Target, sorting nexin-3 from Nosema (possibly one domain of the protein): MNILLETSISKTFCKNNKYTLYEIVCITNLPTKKNCFFKVHKRYSDFYVLHGKIKMHLKNLPPFPKKKYFKMDYSTITERMIMFDGYLRYLCHMVISNNITDECKALITSFLNIDSISLDK
Starting binder, a 71-residue minibinder: NEEEEEIREILRKLMIILAEILEEEEGKEPELKSVPEEIKEELKNPEAKKLLVEILKGKIEEYAEMILKLN

The two are predicted to dock like this:
Amino acid sequence: MNILLETSISKTFCKNNKYTLYEIVCITNLPTKKNCFFKVHKRYSDFYVLHGKIKMHLKNLPPFPKKKYFKMDYSTITERMIMFDGYLRYLCHMVISNNITDECKALITSFLNIDSISLDK
Amino acid sequence: NEEEEEIREILRKLMIILAEILEEEEGKEPELKSVPEEIKEELKNPEAKKLLVEILKGKIEEYAEMILKLN
Repeated sequence: MNILLETSISKTFCKNNKYTLYEIVCITNLPTKKNCFFKVHKRYSDFYVLHGKIKMHLKNLPPFPKKKYFKMDYSTITERMIMFDGYLRYLCHMVISNNITDECKALITSFLNIDSISLDK
Repeated sequence: NEEEEEIREILRKLMIILAEILEEEEGKEPELKSVPEEIKEELKNPEAKKLLVEILKGKIEEYAEMILKLN
């Protein structure tokens, strides 16, 4: 069975004047609790945690944006949005290729709020 | 391959356009950054908006099916 998993990030929100949320629009034929077309909101630290875990499984990851103390800078937010968009596209490619471990697939699909009932076969 | 990636890029653009249009239905004021200005006026008509949403959903399904068949 061929896997459909596509993401795109084009929008951000400022949550409580404290941090940026990146809006991920997703379409997939993987099992989900609601529907195959949905949105997920994640902040820099969510990506940072995912990256730390993924590094243990994948060696050739796209560039990851560095931590910064002043997160209200619009140019930083725009740069991060572009980098996270490309980062997730790479991860989605790895999910559909079946060339990664089931644990790595589960980390990626869990990040996207996709049901992890079965990722094998 | 280049054909599959072109199809994926179109799908991603359609996904963003639909997501922007559906924000208004969620009770939010949509920015519609990816929607052409001419189409923004049509979105003020509820009947035209419903038709556009259905057309976009159909196109998304069409491109998703193309991707699945190429693999």

Sorting nexins are known for PX domains, which recognize phosphoinositide lipids in membranes. Every structure and every verdict on binding in this document is computed; none is measured in the laboratory.

The site on the target is a patch of strands edged by loops and a helix. Its strands supply a hydrophobic center, with Val25, Cys26, Ile27 and Phe37, and charged residues around it: Glu6, Lys11 and Lys39. Asn2, Leu4 and Ser10 lie in loops, and Arg89 sits on a helix.

The starting binder meets this patch mostly with its first helix. Binder Met15 reaches the hydrophobic center, flanked by binder Leu18 against target Phe37 and binder Ala19 against target Val25. Binder Ile16 lies against target Ser8, Ser10 and Val25. Binder Arg8 and Arg12 both form salt bridges with target Glu6, and Arg12 also lies against target Ser8 and Arg89, the latter a neighbor of like charge. Farther along, binder Glu23 pairs with target Lys11 and Lys39, although target Glu23 is also close. The third helix adds a smaller contact: binder Ile67 and Leu68 touch target Leu4, and the backbones of binder Leu68 and Asn71 hydrogen-bond to target Asn2.

The edits below are made on the working design, meaning the best design so far. At the outset, that is the starting binder.

## Leu18Val and Lys28Glu

With Leu18Val and Lys28Glu in place, the binder is predicted to underperform the working design, which stays unchanged. Leu18 sits on the first helix against target Phe37, while Lys28, in a loop, has no lasting contact with the target. The model does not place either new side chain reliably. Valine is smaller than leucine and may fill the space beside Phe37 less well, but the charge reversal at 28 comes with it, so the loss cannot be assigned to one edit.

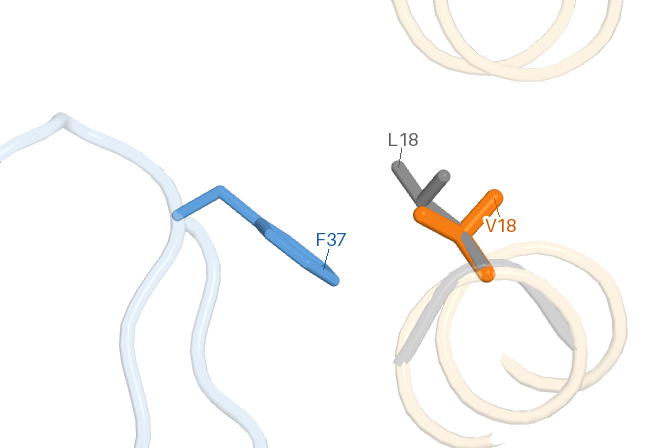
Leu18Val beside target Phe37, with the old side chain in gray, the new one in orange and the target in blue. Dashes in these pictures mark polar contacts in a single prediction; the description keeps to bonds found in a majority of the models.

## Arg12Lys and Glu23Ser

Arg12Lys and Glu23Ser render the binder far less potent at binding the target, by prediction, and the working design is kept. Arg12 pairs with target Glu6 and lies along Ser8 and Arg89; Glu23 pairs with target Lys11 and Lys39. The altered binder has no dependable modelled placement, so its new contacts cannot be read. Serine has no charge with which to replace the salt bridges of Glu23, a likely part of the cost. Lysine keeps the positive charge at 12, and its share remains open.

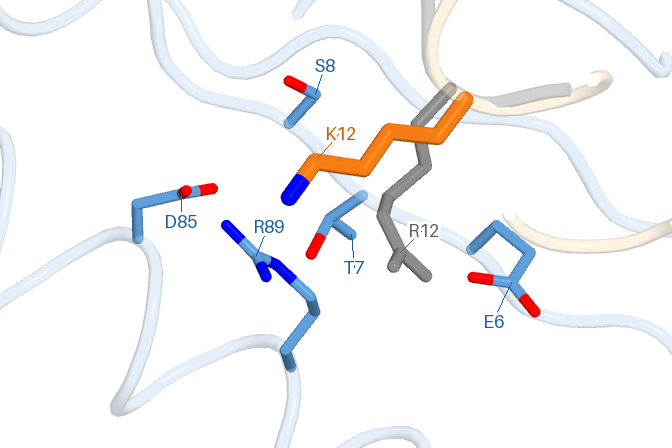
Arg12Lys near target Glu6, Thr7, Ser8, Asp85 and Arg89.

## Leu18Ile and Ala19Pro

Binding to the target under Leu18Ile and Ala19Pro is predicted to be severely impaired, and the working design stands. These neighbors on the first helix touch target Phe37 and Val25 respectively. Neither replacement has a trustworthy position in the model. Isoleucine is still hydrophobic, whereas proline commonly disrupts a helix when placed within one. That makes Ala19Pro the likelier source of trouble, though the pair is not separated here.

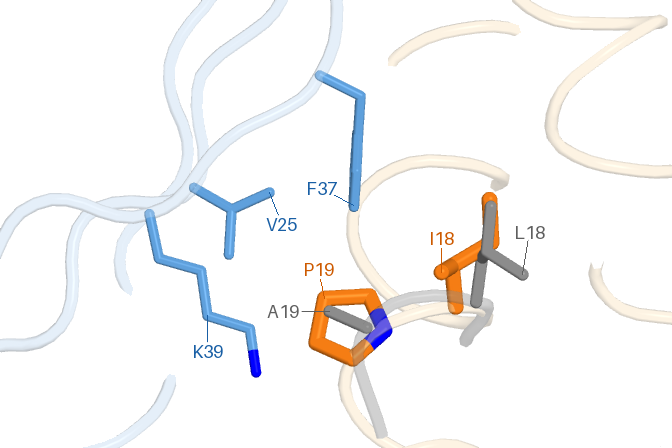
Leu18Ile and Ala19Pro beside target Val25, Phe37 and Lys39.

## Leu18Val and Leu68Pro

With Leu18Val and Leu68Pro in place, the binder is predicted to fall far short of the working design, which remains in use. Leu18 again gives up its larger side chain opposite target Phe37. Leu68, on the third helix, touches target Asn2 and Leu4 and hydrogen-bonds to Asn2 through its backbone. With both edits, the interface is no longer modelled with confidence. Proline's poor fit within helices probably contributes, but the result belongs to the pair.

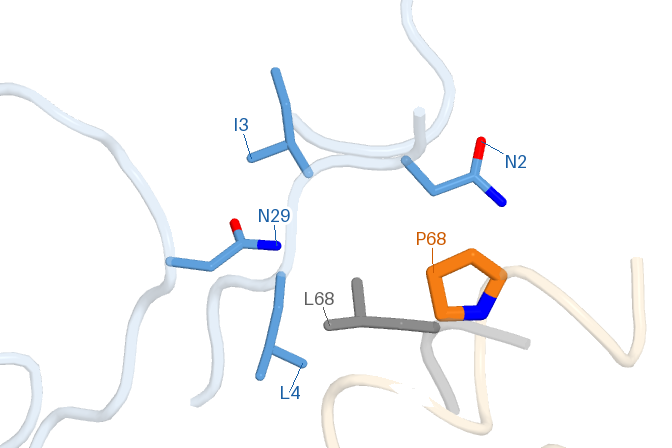
Leu68Pro near target Asn2, Ile3, Leu4 and Asn29.

## Arg8Ser and Arg12Asn

Arg8Ser and Arg12Asn render the binder far less potent at binding the target, according to the prediction, so the working design does not change. Both arginines form salt bridges with target Glu6, and Arg12 also reaches Ser8 and Arg89. Serine and asparagine are polar but uncharged. The likely reason for the drop is that Glu6 loses both of its positive partners at once; the uncertain placement of the new side chains prevents a closer reading.

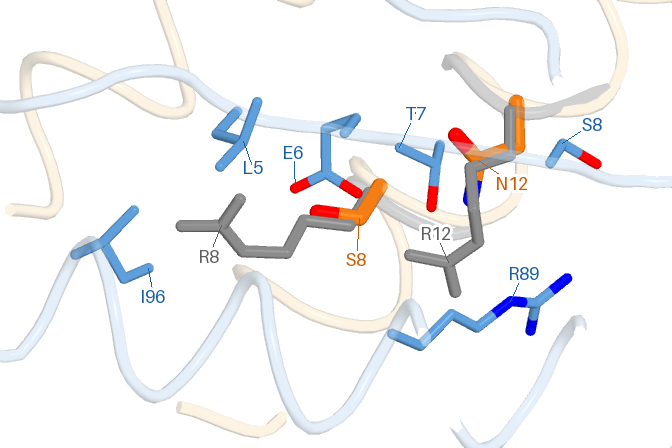
Arg8Ser and Arg12Asn, laid onto the earlier design's pose, near target Leu5, Glu6, Thr7, Ser8, Arg89 and Ile96.

## Arg8Lys and Ile67Gln

Binding to the target under Arg8Lys and Ile67Gln is predicted to be severely impaired, and the working design is retained. Arg8 faces target Glu6, and Ile67 lies against target Leu4 from the third helix. Lysine preserves the charge needed opposite Glu6. Glutamine, by contrast, puts a polar side chain where a hydrophobic one met leucine, which may be the more harmful change. The model offers no reliable view of either new contact, so this remains an inference.

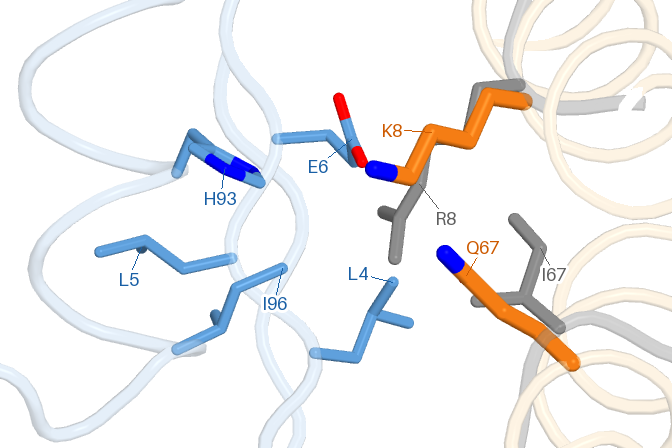
Arg8Lys and Ile67Gln near target Leu4, Leu5, Glu6, His93 and Ile96.

## Arg12Gly and Ile67Phe

With Arg12Gly and Ile67Phe in place, the binder is predicted to perform far worse than the working design, which is carried on as before. Glycine removes everything that Arg12 offers: its salt bridge with target Glu6 and its contact with Ser8 and Arg89. Phenylalanine stays hydrophobic opposite target Leu4 but is larger than isoleucine. No settled pose emerges. The missing charge at 12 is a plausible cause, without excluding a cost from the bulk at 67.

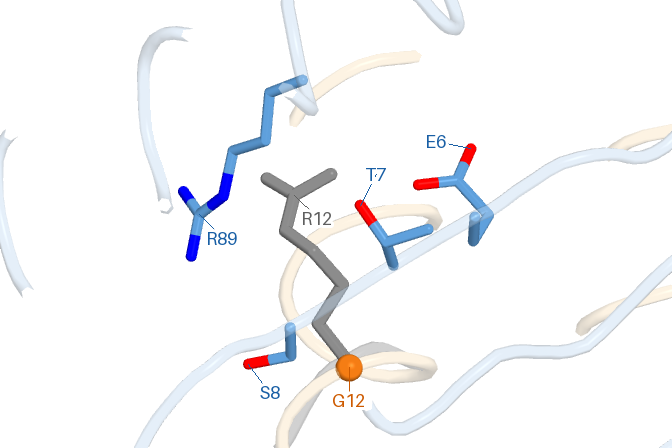
Arg12Gly, laid onto the earlier design's pose, near target Glu6, Thr7, Ser8 and Arg89.

## Ile60Phe and Ile67Trp

Ile60Phe and Ile67Trp render the binder far less potent at binding the target, in the model's estimate, and the working design holds. Both positions are on the third helix. Ile60 makes only marginal contact with target Ile27, while Ile67 rests against target Leu4. Each edit replaces isoleucine with a larger aromatic residue, and the predicted placement becomes unreliable. Excess bulk is a reasonable explanation, but it cannot be pinned to one position.

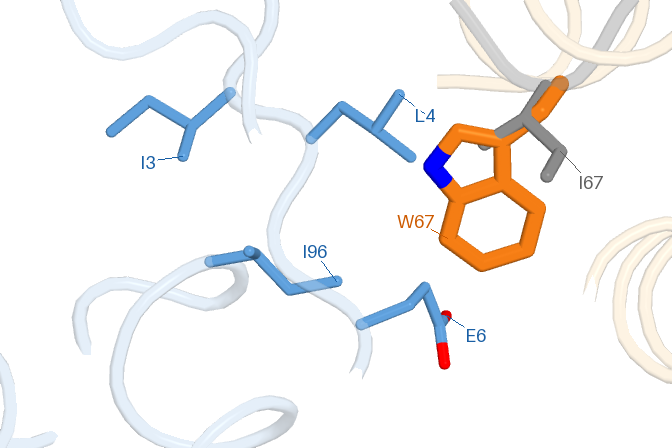
Ile67Trp near target Ile3, Leu4, Glu6 and Ile96.

## Arg8His and Arg12Leu

Binding to the target under Arg8His and Arg12Leu is predicted to be severely impaired, leaving the working design in place. The two arginines again give up their places around target Glu6. Leucine carries no charge, and histidine is often neutral near physiological pH, so the attraction to Glu6 is probably weakened. The new contacts are not resolved with confidence, and the two edits are not tested apart.

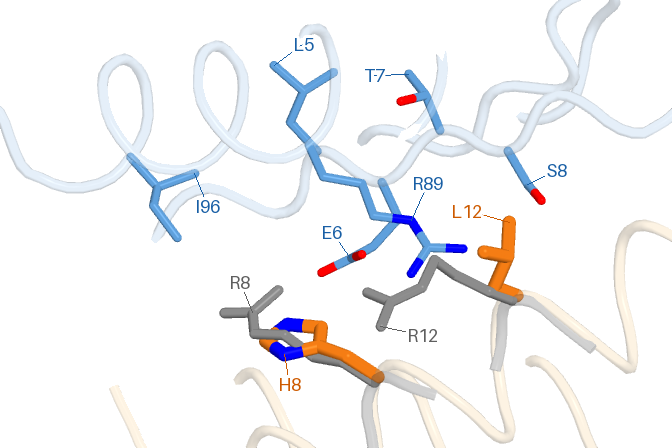
Arg8His and Arg12Leu, laid onto the earlier design's pose, near target Leu5, Glu6, Thr7, Ser8, Arg89 and Ile96.

## Glu26Asn and Ile67Leu

With Glu26Asn and Ile67Leu in place, the binder is predicted to match the working design, which is not replaced. Position 26 has no lasting contact with the target before or after the edit. At 67, the contact moves from target Leu4 to Glu6, and binder Asn71 loses its side contact with target Asn2. Leucine and isoleucine are similar in size and both hydrophobic, which may explain why the exchange is tolerated.

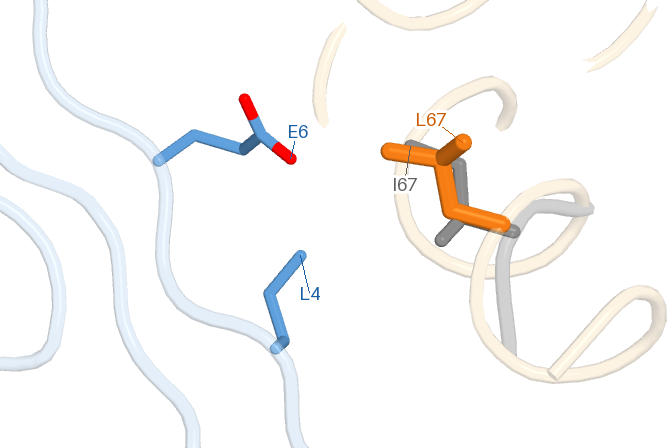
Ile67Leu near target Leu4 and Glu6.

## Ile16Val and Ser34Asn

Ile16Val and Ser34Asn render the binder more potent at binding the target, by prediction, and this pair becomes the new working design. On the first helix, Ile16 touches target Ser8, Ser10 and Val25; the smaller Val16 keeps only the contact with Ser10. In a loop, Ser34 has no lasting contact, whereas Asn34 comes just within reach of Ser10. These contacts do not account for the gain: more is lost at 16 than is added at 34. The credit stays with the pair.

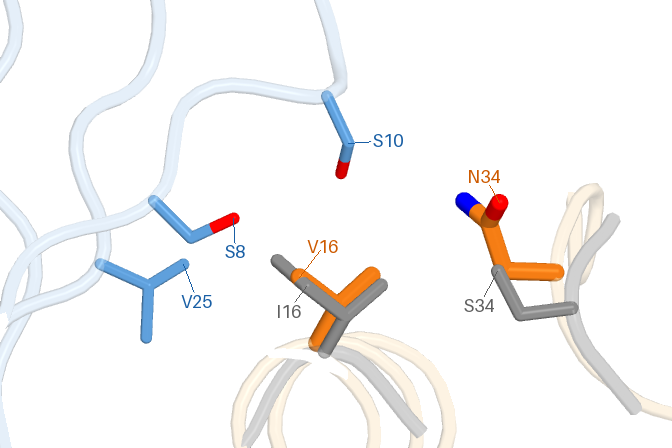
Ile16Val and Ser34Asn near target Ser8, Ser10 and Val25.

## Ile67Val and Leu68Asp

Binding to the target under Ile67Val and Leu68Asp is predicted to be severely impaired, and the working design with Val16 and Asn34 is kept. In that design, Ile67 makes only light contact with target Leu4 and Glu6, while Leu68 touches Asn2 and Leu4 and its backbone hydrogen-bonds to Asn2. The modelled position of the edited binder is not dependable. Aspartate places a negative charge where leucine met a hydrophobic neighbor, a likely cost, although Ile67Val may also contribute.

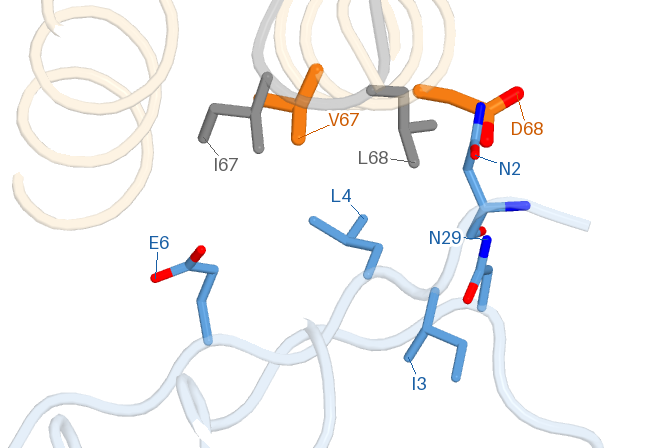
Ile67Val and Leu68Asp near target Asn2, Ile3, Leu4, Glu6 and Asn29.

## Lys33Glu and Ile67Leu

With Lys33Glu and Ile67Leu in place, the binder is predicted to perform on a par with the working design, which stays as it is. Lys33, in a loop, only grazes target Ser10, and Glu33 has no lasting contact. Leu67 settles against target Glu6, where Ile67 made light contact with both Leu4 and Glu6. With little interaction at 33 to lose and one hydrophobic side chain replacing another at 67, a neutral result is unsurprising.

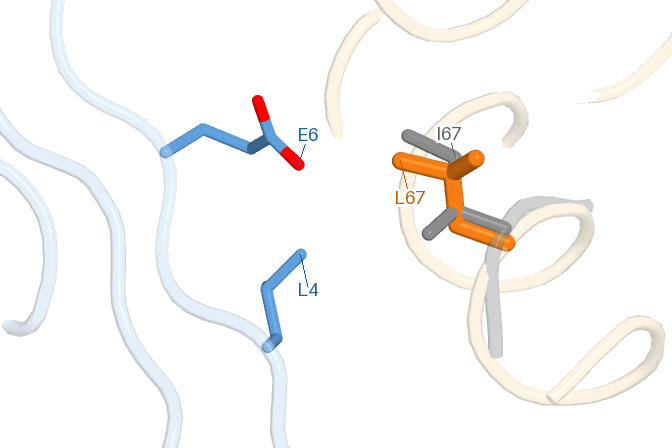
Ile67Leu, on the design with Val16 and Asn34, near target Leu4 and Glu6.

## Arg12Phe and Leu18Asn

Arg12Phe and Leu18Asn render the binder far less potent at binding the target, the prediction says, and the working design survives intact. Arg12 serves target Glu6, Ser8 and Arg89; Leu18 serves target Phe37. After the edits, the binder adopts a different pose, and neither new residue keeps a lasting contact with the target. One edit removes a charge opposite Glu6 and the other puts a polar group opposite Phe37. Either mismatch could contribute to the shift.

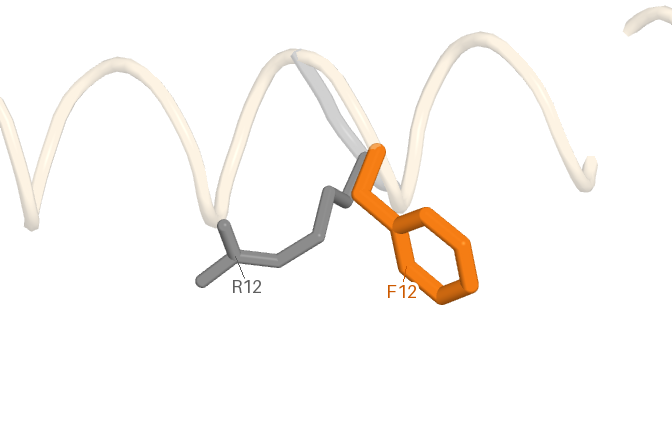
Arg12Phe, with the old binder laid onto the new pose and no target residue close enough to be drawn.

## Ala19Leu and Glu26Ala

Binding to the target under Ala19Leu and Glu26Ala is predicted to be impaired, so the working design is unchanged. In that design, Ala19 touches target Val25 and Phe37, and Glu26 now forms a salt bridge with target Lys39. Leu19 keeps Val25 but exchanges Phe37 for Lys39, while Ala26 makes no lasting contact. Binder Ala64 also loses its contact with target Leu4. The lost charge pairing at Lys39 is one plausible cause; the larger residue at 19 may be another.

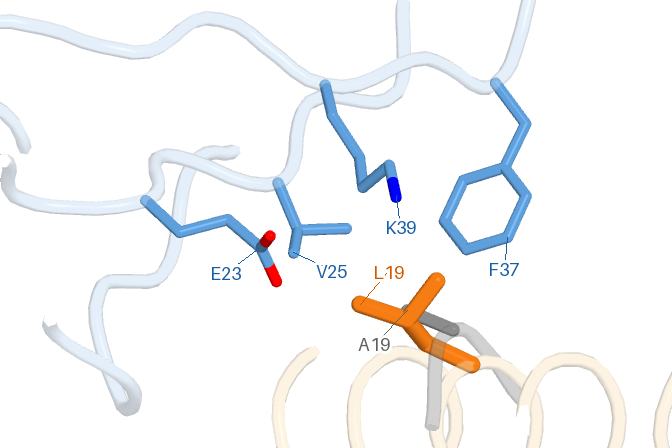
Ala19Leu near target Glu23, Val25, Phe37 and Lys39.

## Glu23Arg and Leu70Met

With Glu23Arg and Leu70Met in place, the binder is predicted to outperform the working design and takes over that role. Binder Glu23 pairs with target Lys11 but sits near target Glu23, a like charge. Binder Arg23 reverses the arrangement: it pairs with target Glu23 and lies against Lys11, with Lys11 and Lys39 now the like-charged neighbors.

Elsewhere, binder Glu31 gains a salt bridge with target Lys11, and Asn34 gains hydrogen bonds to Ser10, including its backbone. Binder Ala19 loses Phe37. Position 70 has no lasting contact in either version. The new polar pairings may explain the gain, though Leu70Met is not tested alone.

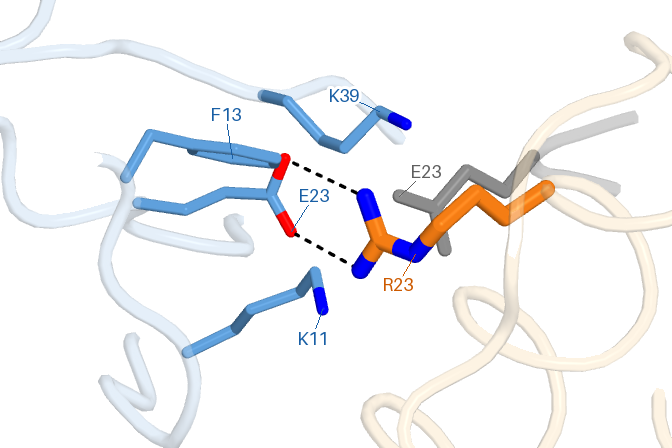
Glu23Arg near target Lys11, Phe13, Glu23 and Lys39.

## Arg8Lys and Ile21Val

Arg8Lys and Ile21Val render the binder far more potent at binding the target, as modelled, and the result is the new working design. Lys8 keeps both the contact and the salt bridge that Arg8 makes with target Glu6. Position 21 has no lasting contact before or after. On the third helix, binder Leu68 gains target Ile3, while Ala64 loses Leu4. These modest changes do not explain so large a gain, and the two edits are not separated.

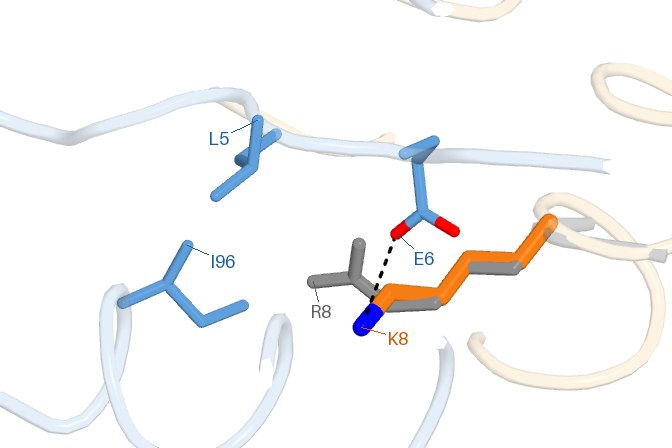
Arg8Lys near target Leu5, Glu6 and Ile96.

## Arg12Ser and Arg23Trp

Binding to the target under Arg12Ser and Arg23Trp is predicted to be severely impaired, and the working design with Lys8 and Val21 remains. Ser12 hydrogen-bonds to target Ser8 and Arg89 but loses the salt bridge with Glu6. Trp23 lies against target Phe37, Phe38 and Lys39, giving up the charge pairing with target Glu23. The pose shifts, and the bonds from binder Glu31 to Lys11 and from Asn34 to Ser10 disappear. The added aromatic contact evidently does not offset these losses in the model.

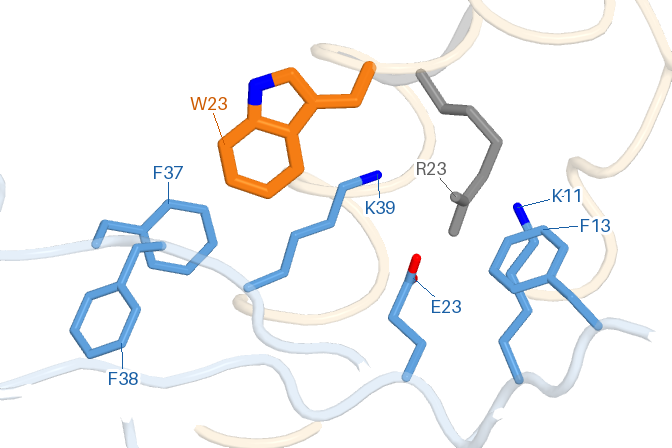
Arg23Trp near target Lys11, Phe13, Glu23, Phe37, Phe38 and Lys39.

## Arg12Lys and Met15Lys

With Arg12Lys and Met15Lys in place, the binder is predicted to fall far below the working design, which is kept. Met15 lies at the center of the interface, touching target Glu6, Thr7, Val25, Cys26, Ile27 and Phe37. Arg12 sits one helical turn earlier, beside Glu6. The edited binder has no reliable pose. Lysine at 15 brings a charge into largely hydrophobic surroundings, a probable cause, while the effect of Lys12 remains uncertain.

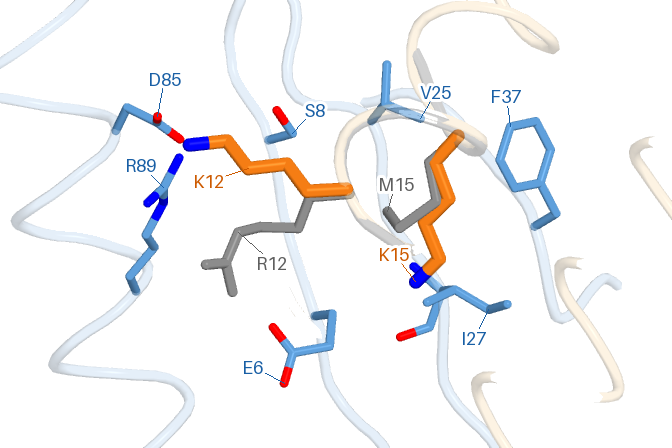
Arg12Lys and Met15Lys, laid onto the earlier design's pose, near target Glu6, Ser8, Val25, Ile27, Phe37, Asp85 and Arg89.

## The best design

The best design overall is the one completed by Arg8Lys and Ile21Val. It also carries Ile16Val, Ser34Asn, Glu23Arg and Leu70Met, and is predicted to bind far better than the starting binder.

Best binder: NEEEEEIKEILRKLMVILAEVLREEEGKEPELKNVPEEIKEELKNPEAKKLLVEILKGKIEEYAEMILKMN

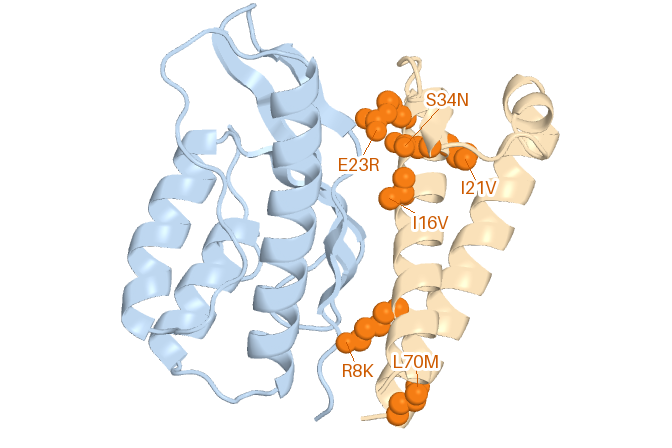
The whole complex, with the target in pale blue, the binder in pale orange and the side chains that differ from the starting binder as orange spheres.

## What this target wants from a binder

The predictions favor a first helix that joins a hydrophobic center to well-matched charges. Met15 is the core contact, and the one replacement tried there, lysine, fares badly alongside Arg12Lys. Leucine at 18 suits target Phe37; valine, isoleucine and asparagine all appear in weaker designs, though always with a second edit. Small alanine at 19 also looks preferable to proline or leucine, with the same reservation.

Target Glu6 calls for positive charge. Arginine at 12 is the safest choice: lysine, asparagine, glycine, leucine, phenylalanine and serine all occur in much weaker designs, never alone. At 8, lysine can replace arginine and keep the salt bridge. Its poor showing beside Ile67Gln suggests that the partner edit matters.

At 23, arginine can pair with target Glu23, while serine and tryptophan appear only in failing combinations. Glu31 and Asn34 then add polar contacts to Lys11 and Ser10.

On the third helix, Leu68 should stay hydrophobic and helix-friendly; proline and aspartate both accompany large losses. Position 67 accepts isoleucine or leucine, while glutamine and large aromatics are best avoided. Valine there remains unresolved, since it is tried only beside Leu68Asp. Finally, some predicted gains, notably those with Ile16Val and Arg8Lys, exceed what the contacts explain, so those edits are best treated as parts of their combinations.